Reading a nanobody interface through its substitutions

The target was a cytoplasmic protein from Spirochaetota, possibly just one domain of it: MDIELLKKIAAYRMPFGKYSGRLLLQIPDEYFIWFSHKGYPEGELGEIMQIVYQLKVDGLTYLFDTLR

The starting binder was this nanobody, numbered sequentially along its chain: QVQLVESGGGVVQPGRSLRLSCAASGSISSIFVMGWYRQAPGKQRELVASISISGDITNYADSVKGRFTISRDNSKNTMYLQMNSLKPEDTAVYYCYAYVITRTSSGRLILVGYWGQGTQVTVSS

Predicted complex (target, then binder):
Amino acid sequence: MDIELLKKIAAYRMPFGKYSGRLLLQIPDEYFIWFSHKGYPEGELGEIMQIVYQLKVDGLTYLFDTLR
Amino acid sequence: QVQLVESGGGVVQPGRSLRLSCAASGSISSIFVMGWYRQAPGKQRELVASISISGDITNYADSVKGRFTISRDNSKNTMYLQMNSLKPEDTAVYYCYAYVITRTSSGRLILVGYWGQGTQVTVSS
Repeated sequence: MDIELLKKIAAYRMPFGKYSGRLLLQIPDEYFIWFSHKGYPEGELGEIMQIVYQLKVDGLTYLFDTLR
Repeated sequence: QVQLVESGGGVVQPGRSLRLSCAASGSISSIFVMGWYRQAPGKQRELVASISISGDITNYADSVKGRFTISRDNSKNTMYLQMNSLKPEDTAVYYCYAYVITRTSSGRLILVGYWGQGTQVTVSS
């Protein structure tokens, strides 16, 4: 298990927009849906956003509750 | 690159118990969560239980809380689902799953899911 990768995801914050500074895990699902239609940001931000959204869809974000 | 093999399904009477096993092999070091879902004919799949790879964090569907227990034996790379007080409505094919966070050859960070072929659990009087 790569715990450092999980900690990185748990602490990842949105760098711009309506939810700038907000933990990705705490951003409402609708914002991720909007990006899925428009296209996610390039780079690691977009990669992590897609992971977070899939975990939200699957009800697995609770796994990060103790990592922050 | 992860293989999952379920076992332990069968036919039992209501009120009895079964224990499902899911053995993981291959590139398993990147798995961060394992779990079970089930699907009965004509119904949507239901997430039954999940467990973090450390074994410290578990979650259960309301329909199975208090009756089912998920656990993991790290020495055998095997996950278990102990199913007690079985009911006819627990009849389904049970699938184990695992999620991996990894990088592609180009360096992109991705989430990859793996699923077993399923094991039938039938609870009938």

All structures and binding outcomes here were computed predictions, and none was tested by experiment.

The first trial was L109->I, in the binder's CDR3. The leucine lay against target L5 and I48, with a backbone hydrogen bond to E47. Predicted binding improved, and this became the running best. Isoleucine kept those contacts and added target E44 and I51, while binder R103 settled against L5. Its branched shape probably suited this hydrophobic patch between helices better.

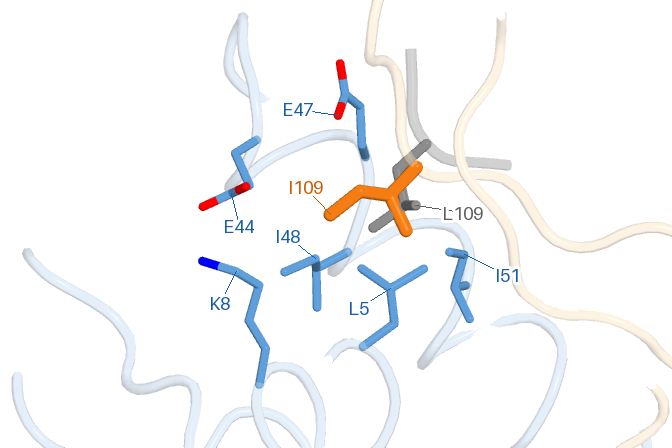
L109->I beside target L5, E44, E47, I48 and I51, with the old side chain gray, the new one orange and target residues blue. In every panel, a dashed line is a polar contact in that particular model; the description keeps to bonds found in a majority of the models.

Trial 2 was S50->I in CDR2, where the serine made a hydrogen bond to target Y62. The expected effect on affinity was detrimental, so serine stayed. Isoleucine touched target L60, Y62 and L63, but could not make that side-chain bond, and binder L47 lost contact with target D58. Extra hydrophobic contact apparently did not make up for losing a small polar group.

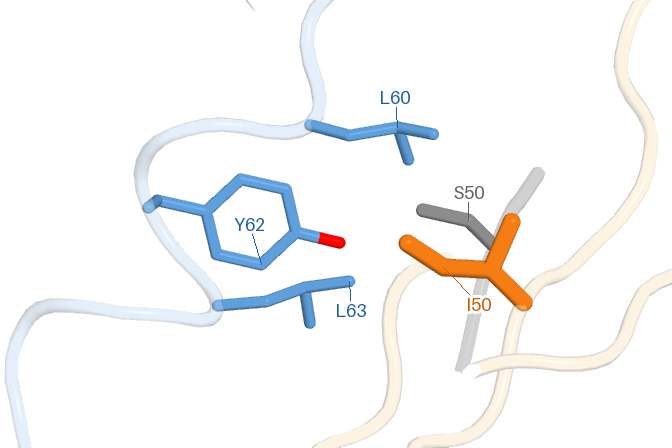
S50->I with target L60, Y62 and L63.

Trial 3 was I109->E, replacing the isoleucine that sat among target L5, E44, I48 and I51. With glutamate, the binder was expected to bind far less tightly, and the substitution was dropped. The complex could not be modelled reliably, so there were no new contacts to read. A negative charge was plausibly unwelcome in a hydrophobic patch bordered by target E44 and E47.

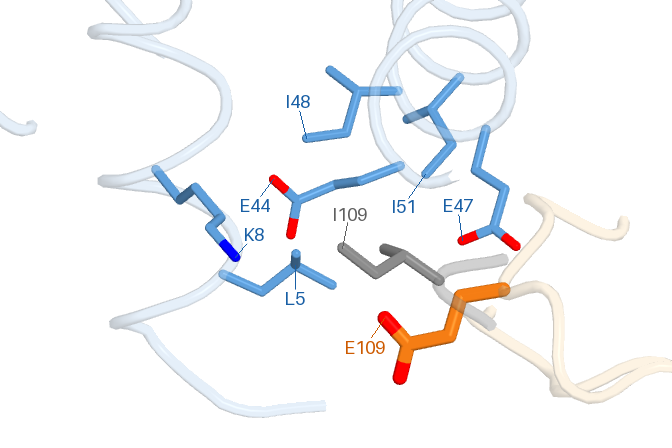
I109->E with target L5, E44, E47, I48 and I51.

Trial 4 was Y97->W, at the start of CDR3, where tyrosine only grazed target L60. The modelled interaction kept about the strength of the running best, and tyrosine was retained. The larger ring rested on L60 and binder Y99 reached target L55, but binder L47 came away from D58. These gains and losses may have cancelled.

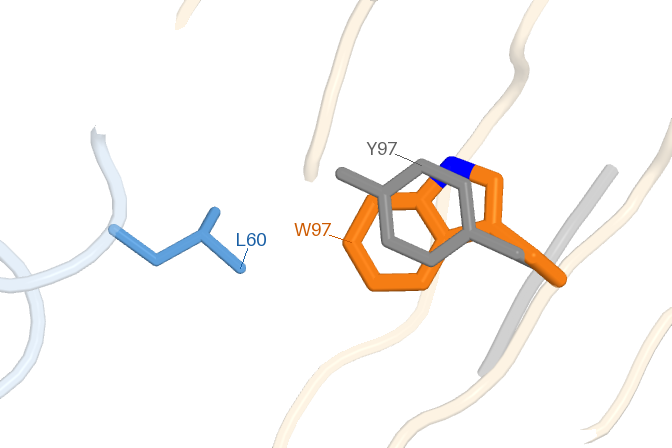
Y97->W with target L60.

Trial 5 was I110->V, at a CDR3 residue in marginal contact with target I51. Predicted binding was essentially unchanged, and the running best stood. Valine brushed I51 just as lightly, suggesting that the methyl group it lacked had contributed little.

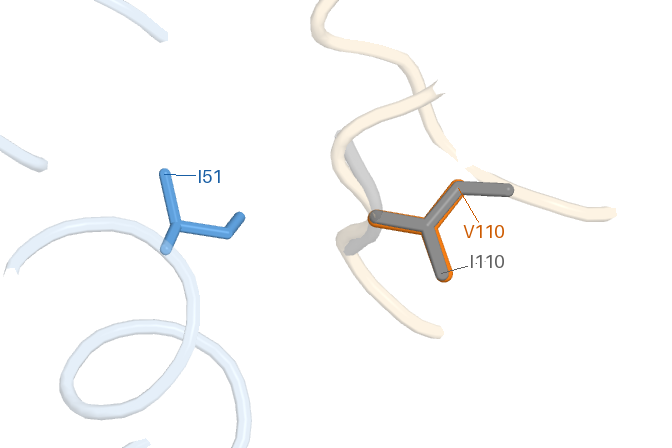
I110->V with target I51.

Trial 6 was I109->R, again replacing the isoleucine nestled against target L5, I48 and I51. The computed effect on affinity was strongly detrimental, and isoleucine stayed. Arginine formed salt bridges with target E44 and E47 and kept the backbone bond, but abandoned those hydrophobic residues, while binder I101 lost target I9. With both charges faring badly, the likely requirement was nonpolar packing, which even complementary charge could not replace.

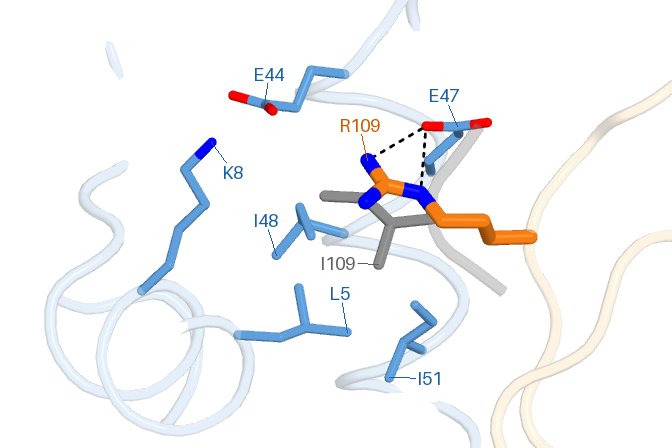
I109->R with target L5, E44, E47, I48 and I51.

Trial 7 was R103->Y in CDR3. The arginine touched target L5 and formed a salt bridge with E44, but also sat near the positive K8. The variant was expected to bind about as tightly, and it was not carried forward. Tyrosine kept the L5 contact, and binder Y99 gained L55. Removing an attraction and a repulsion together may have been an even trade.

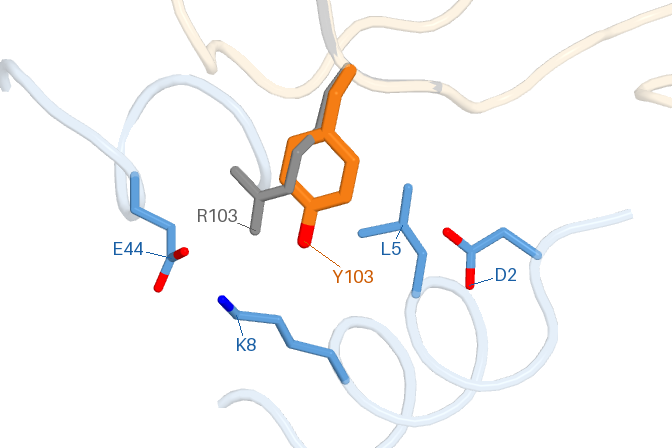
R103->Y with target D2, L5, K8 and E44.

Trial 8 was I101->V, at a CDR3 residue lying against target L5, L6 and I9. The predicted interaction roughly matched that of the running best, so isoleucine remained. Valine held the same partners, while binder F32 reached target F64 and binder R108 formed a salt bridge with E47. A slightly smaller aliphatic group seemed sufficient here.

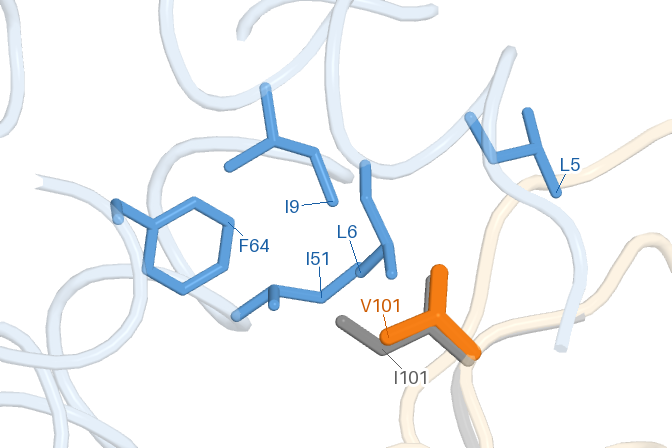
I101->V with target L5, L6, I9, I51 and F64.

Trial 9 put I101->N at that same contact with target L5, L6 and I9. Predicted binding was greatly reduced, and the substitution was discarded. No dependable binding arrangement emerged. Asparagine is close to isoleucine in size, so polarity was the probable problem: an amide among these side chains would give up water without finding good hydrogen-bond partners.

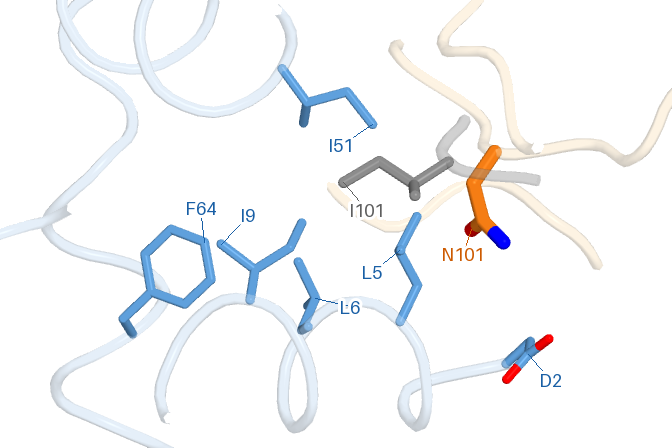
I101->N with target L5, L6, I9, I51 and F64.

Trial 10 was N59->V in CDR2, where asparagine rested against target Y62. The effect on modelled affinity was detrimental, and asparagine was kept. Valine also touched Y62, so the contacts did not explain the loss.

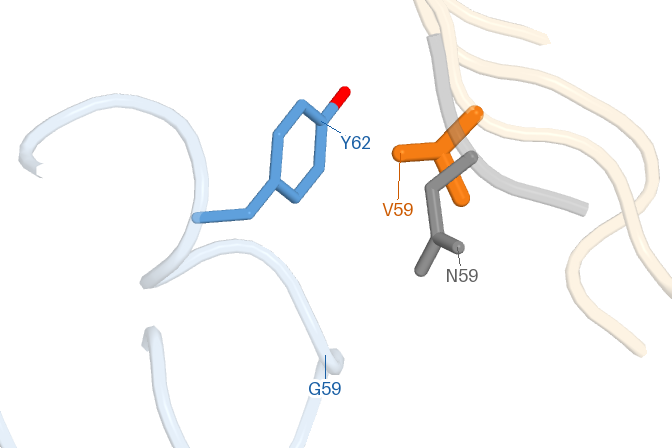
N59->V with target G59 and Y62.

Trial 11 was V100->E, at a CDR3 position with no consistent target contact. With glutamate, the binder was expected to bind more tightly, and this became the running best, alongside I109. Glutamate made no lasting contact either, but binder F32 gained target F64, while binder L111 lost L55. An indirect effect on the loop's shape was possible, though the contacts left the cause unclear.

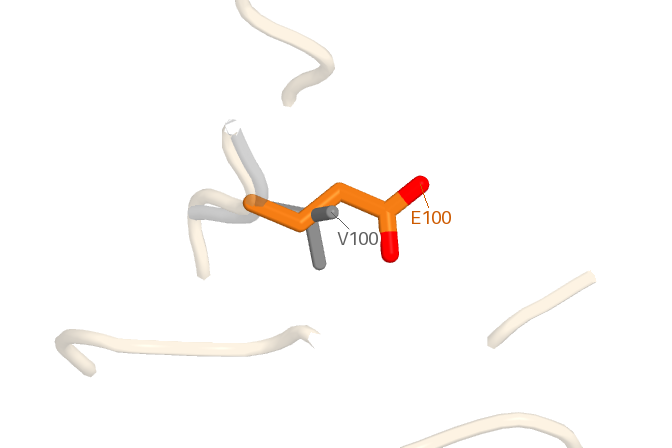
V100->E, with no target residue near enough to be drawn.

Trial 12 was I57->L in CDR2, where isoleucine lay against target Y62 and L63. The predicted interaction gained strength over the running best, and L57 was carried forward with E100 and I109. Leucine kept both partners, and nearby binder N59 gained a hydrogen bond to the backbone of target G59. Moving the side-chain branch may have let this part of the binder sit more closely.

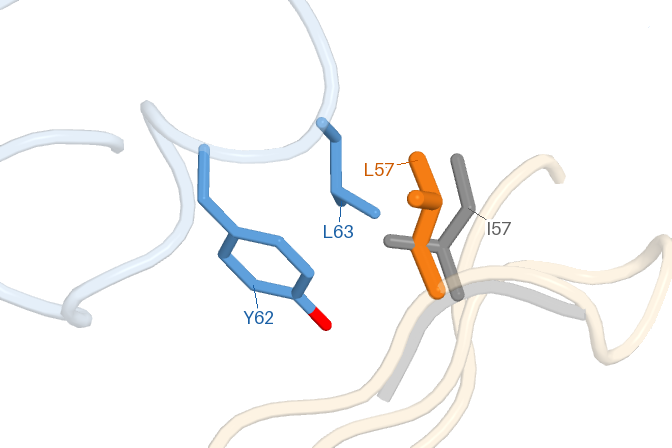
I57->L with target Y62 and L63.

Trial 13 was S29->V in CDR1, whose backbone formed a hydrogen bond with the backbone of target M1. Computed binding was about the same, and serine stayed. Valine preserved the bond, as one might expect for a contact that did not use the side chain.

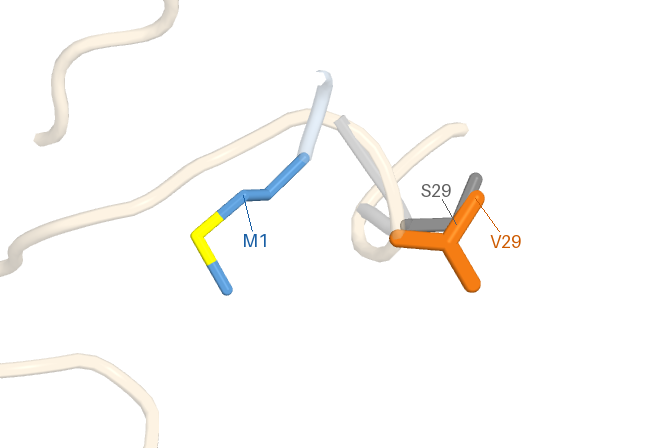
S29->V with target M1.

Trial 14 was I101->F. In the running best, this isoleucine touched target L5, L6, I9 and I51. The expected effect on affinity was severely detrimental, and the substitution was rejected. Phenylalanine reached the same residues, but binder R103 lost both L5 and its salt bridge with E44, and binder F32 lost F64. The ring probably crowded its neighbours out of place. Taken with valine and asparagine, this suggested that the site needed a compact side chain as well as a nonpolar one.

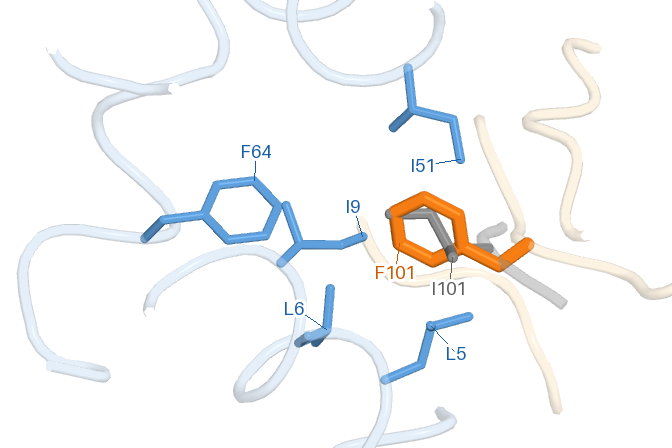
I101->F with target L5, L6, I9, I51 and F64.

Trial 15 repeated I110->V, now with E100 and L57 present, and with isoleucine still only skimming target I51. The binder was expected to bind about as tightly, so the running best remained. Valine's contact was equally faint, again suggesting a peripheral position.

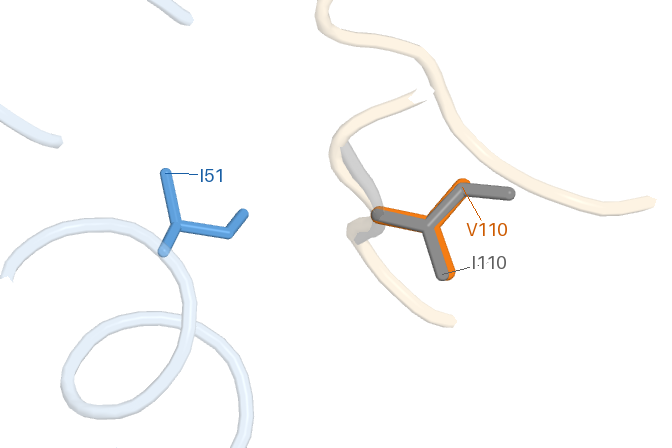
I110->V with target I51.

Trial 16 was S52->L in CDR2, where serine lay at the edge of contact with target Y62 and L63. The modelled interaction lost a great deal of strength against the running best, and serine was retained. Leucine pressed against L63, and binder N59 and L111 added contacts, but binder F32 lost target F64 and binder I101 lost L6. The added bulk may have shifted the binder away from its hydrophobic anchors.

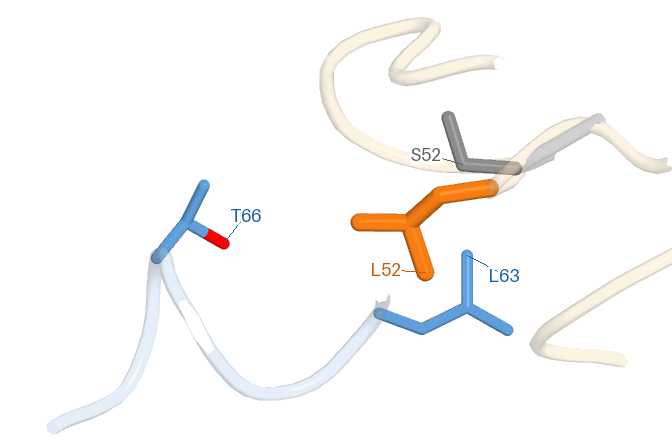
S52->L with target L63 and T66.

Trial 17 was S29->F, back at the backbone hydrogen bond with target M1. Predicted binding was effectively unchanged, and the substitution was not adopted. The bond survived and the ring found no new partner. That both valine and phenylalanine were tolerated suggested this side chain lay outside the interface.

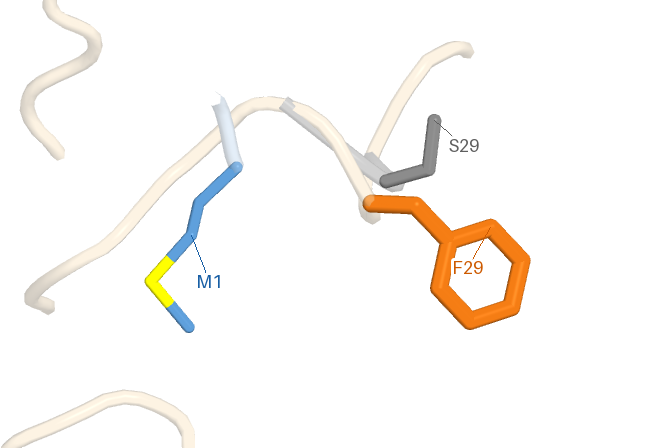
S29->F with target M1.

Trial 18 was F32->H in CDR1, where phenylalanine sat among target M1, L6, L63 and F64. The computed effect on affinity was detrimental, so phenylalanine stayed. Histidine kept L6 and made a hydrogen bond to the backbone of target D2, but gave up the other partners, and binder I101 lost L6. A smaller, more polar ring apparently filled this hydrophobic cluster less well.

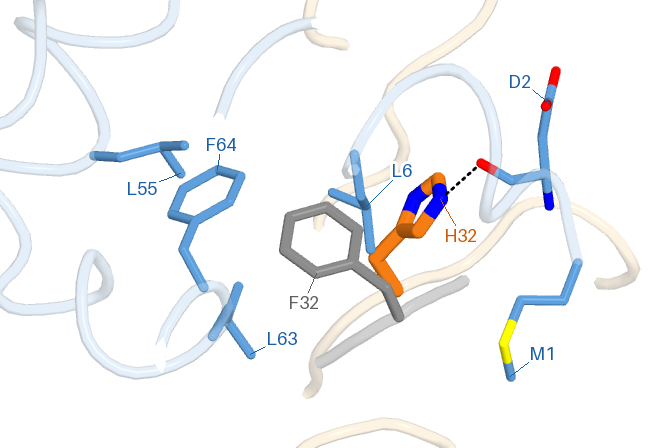
F32->H with target M1, D2, L6, L55, L63 and F64.

Trial 19 was S50->R, replacing a serine whose backbone and side chain both made hydrogen bonds to target Y62. With arginine, the binder was expected to bind less tightly, and serine was kept. Arginine bonded to the backbone of target D58 and G59 and touched L60, but the Y62 bonds disappeared. Binder L57 also left Y62, and binder S29 and F32 left M1. As with isoleucine, new contacts seemed a poor exchange for the small serine's hold on Y62.

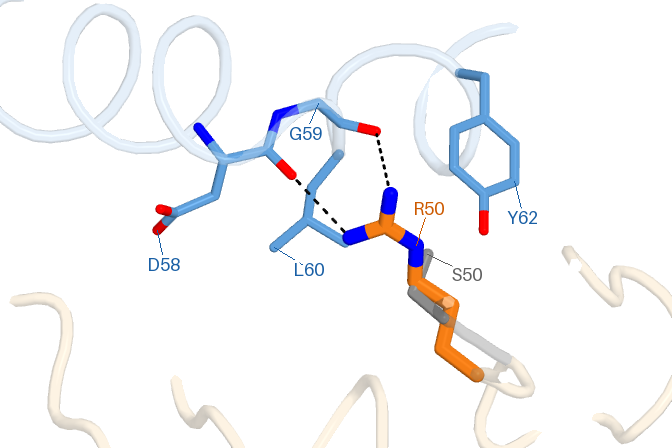
S50->R with target D58, G59, L60 and Y62.

The best design overall was therefore the one from trial 12, carrying I57->L + V100->E + L109->I. Its interface was modelled with confidence, and its predicted binding was far better than the start's.

Its sequence was: QVQLVESGGGVVQPGRSLRLSCAASGSISSIFVMGWYRQAPGKQRELVASISISGDLTNYADSVKGRFTISRDNSKNTMYLQMNSLKPEDTAVYYCYAYEITRTSSGRIILVGYWGQGTQVTVSS

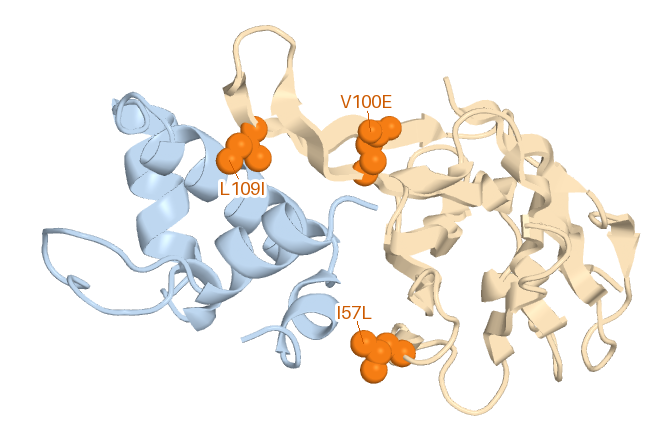
The whole final complex, with the target pale blue, the binder pale orange and the side chains that differ from the start as orange spheres.

So what did this target want? Above all, the predictions favored well-fitted nonpolar side chains against its helices. Binder position 109 did best with isoleucine, facing target L5, I48 and I51. Position 101 needed a compact aliphatic residue, isoleucine or valine, against L5, L6 and I9. At position 32, phenylalanine was preferred to histidine among M1, L6, L63 and F64.

Around target Y62, the predictions favored small serines at binder positions 50 and 52, leucine at 57 and asparagine at 59. Glutamate at 100 helped without a steady contact of its own. Binder Y37 and Y99 made hydrogen bonds to target D58, and binder V33 and L111 added hydrophobic contact, though none of these was varied. Positions 29, 97, 103 and 110 tolerated the substitutions tried.

The things to avoid, by these predictions, were either charge at 109, a polar group or bulky ring at 101, and larger side chains at 50 or 52. A new salt bridge or contact was no sure gain when it came at the cost of the packing already there.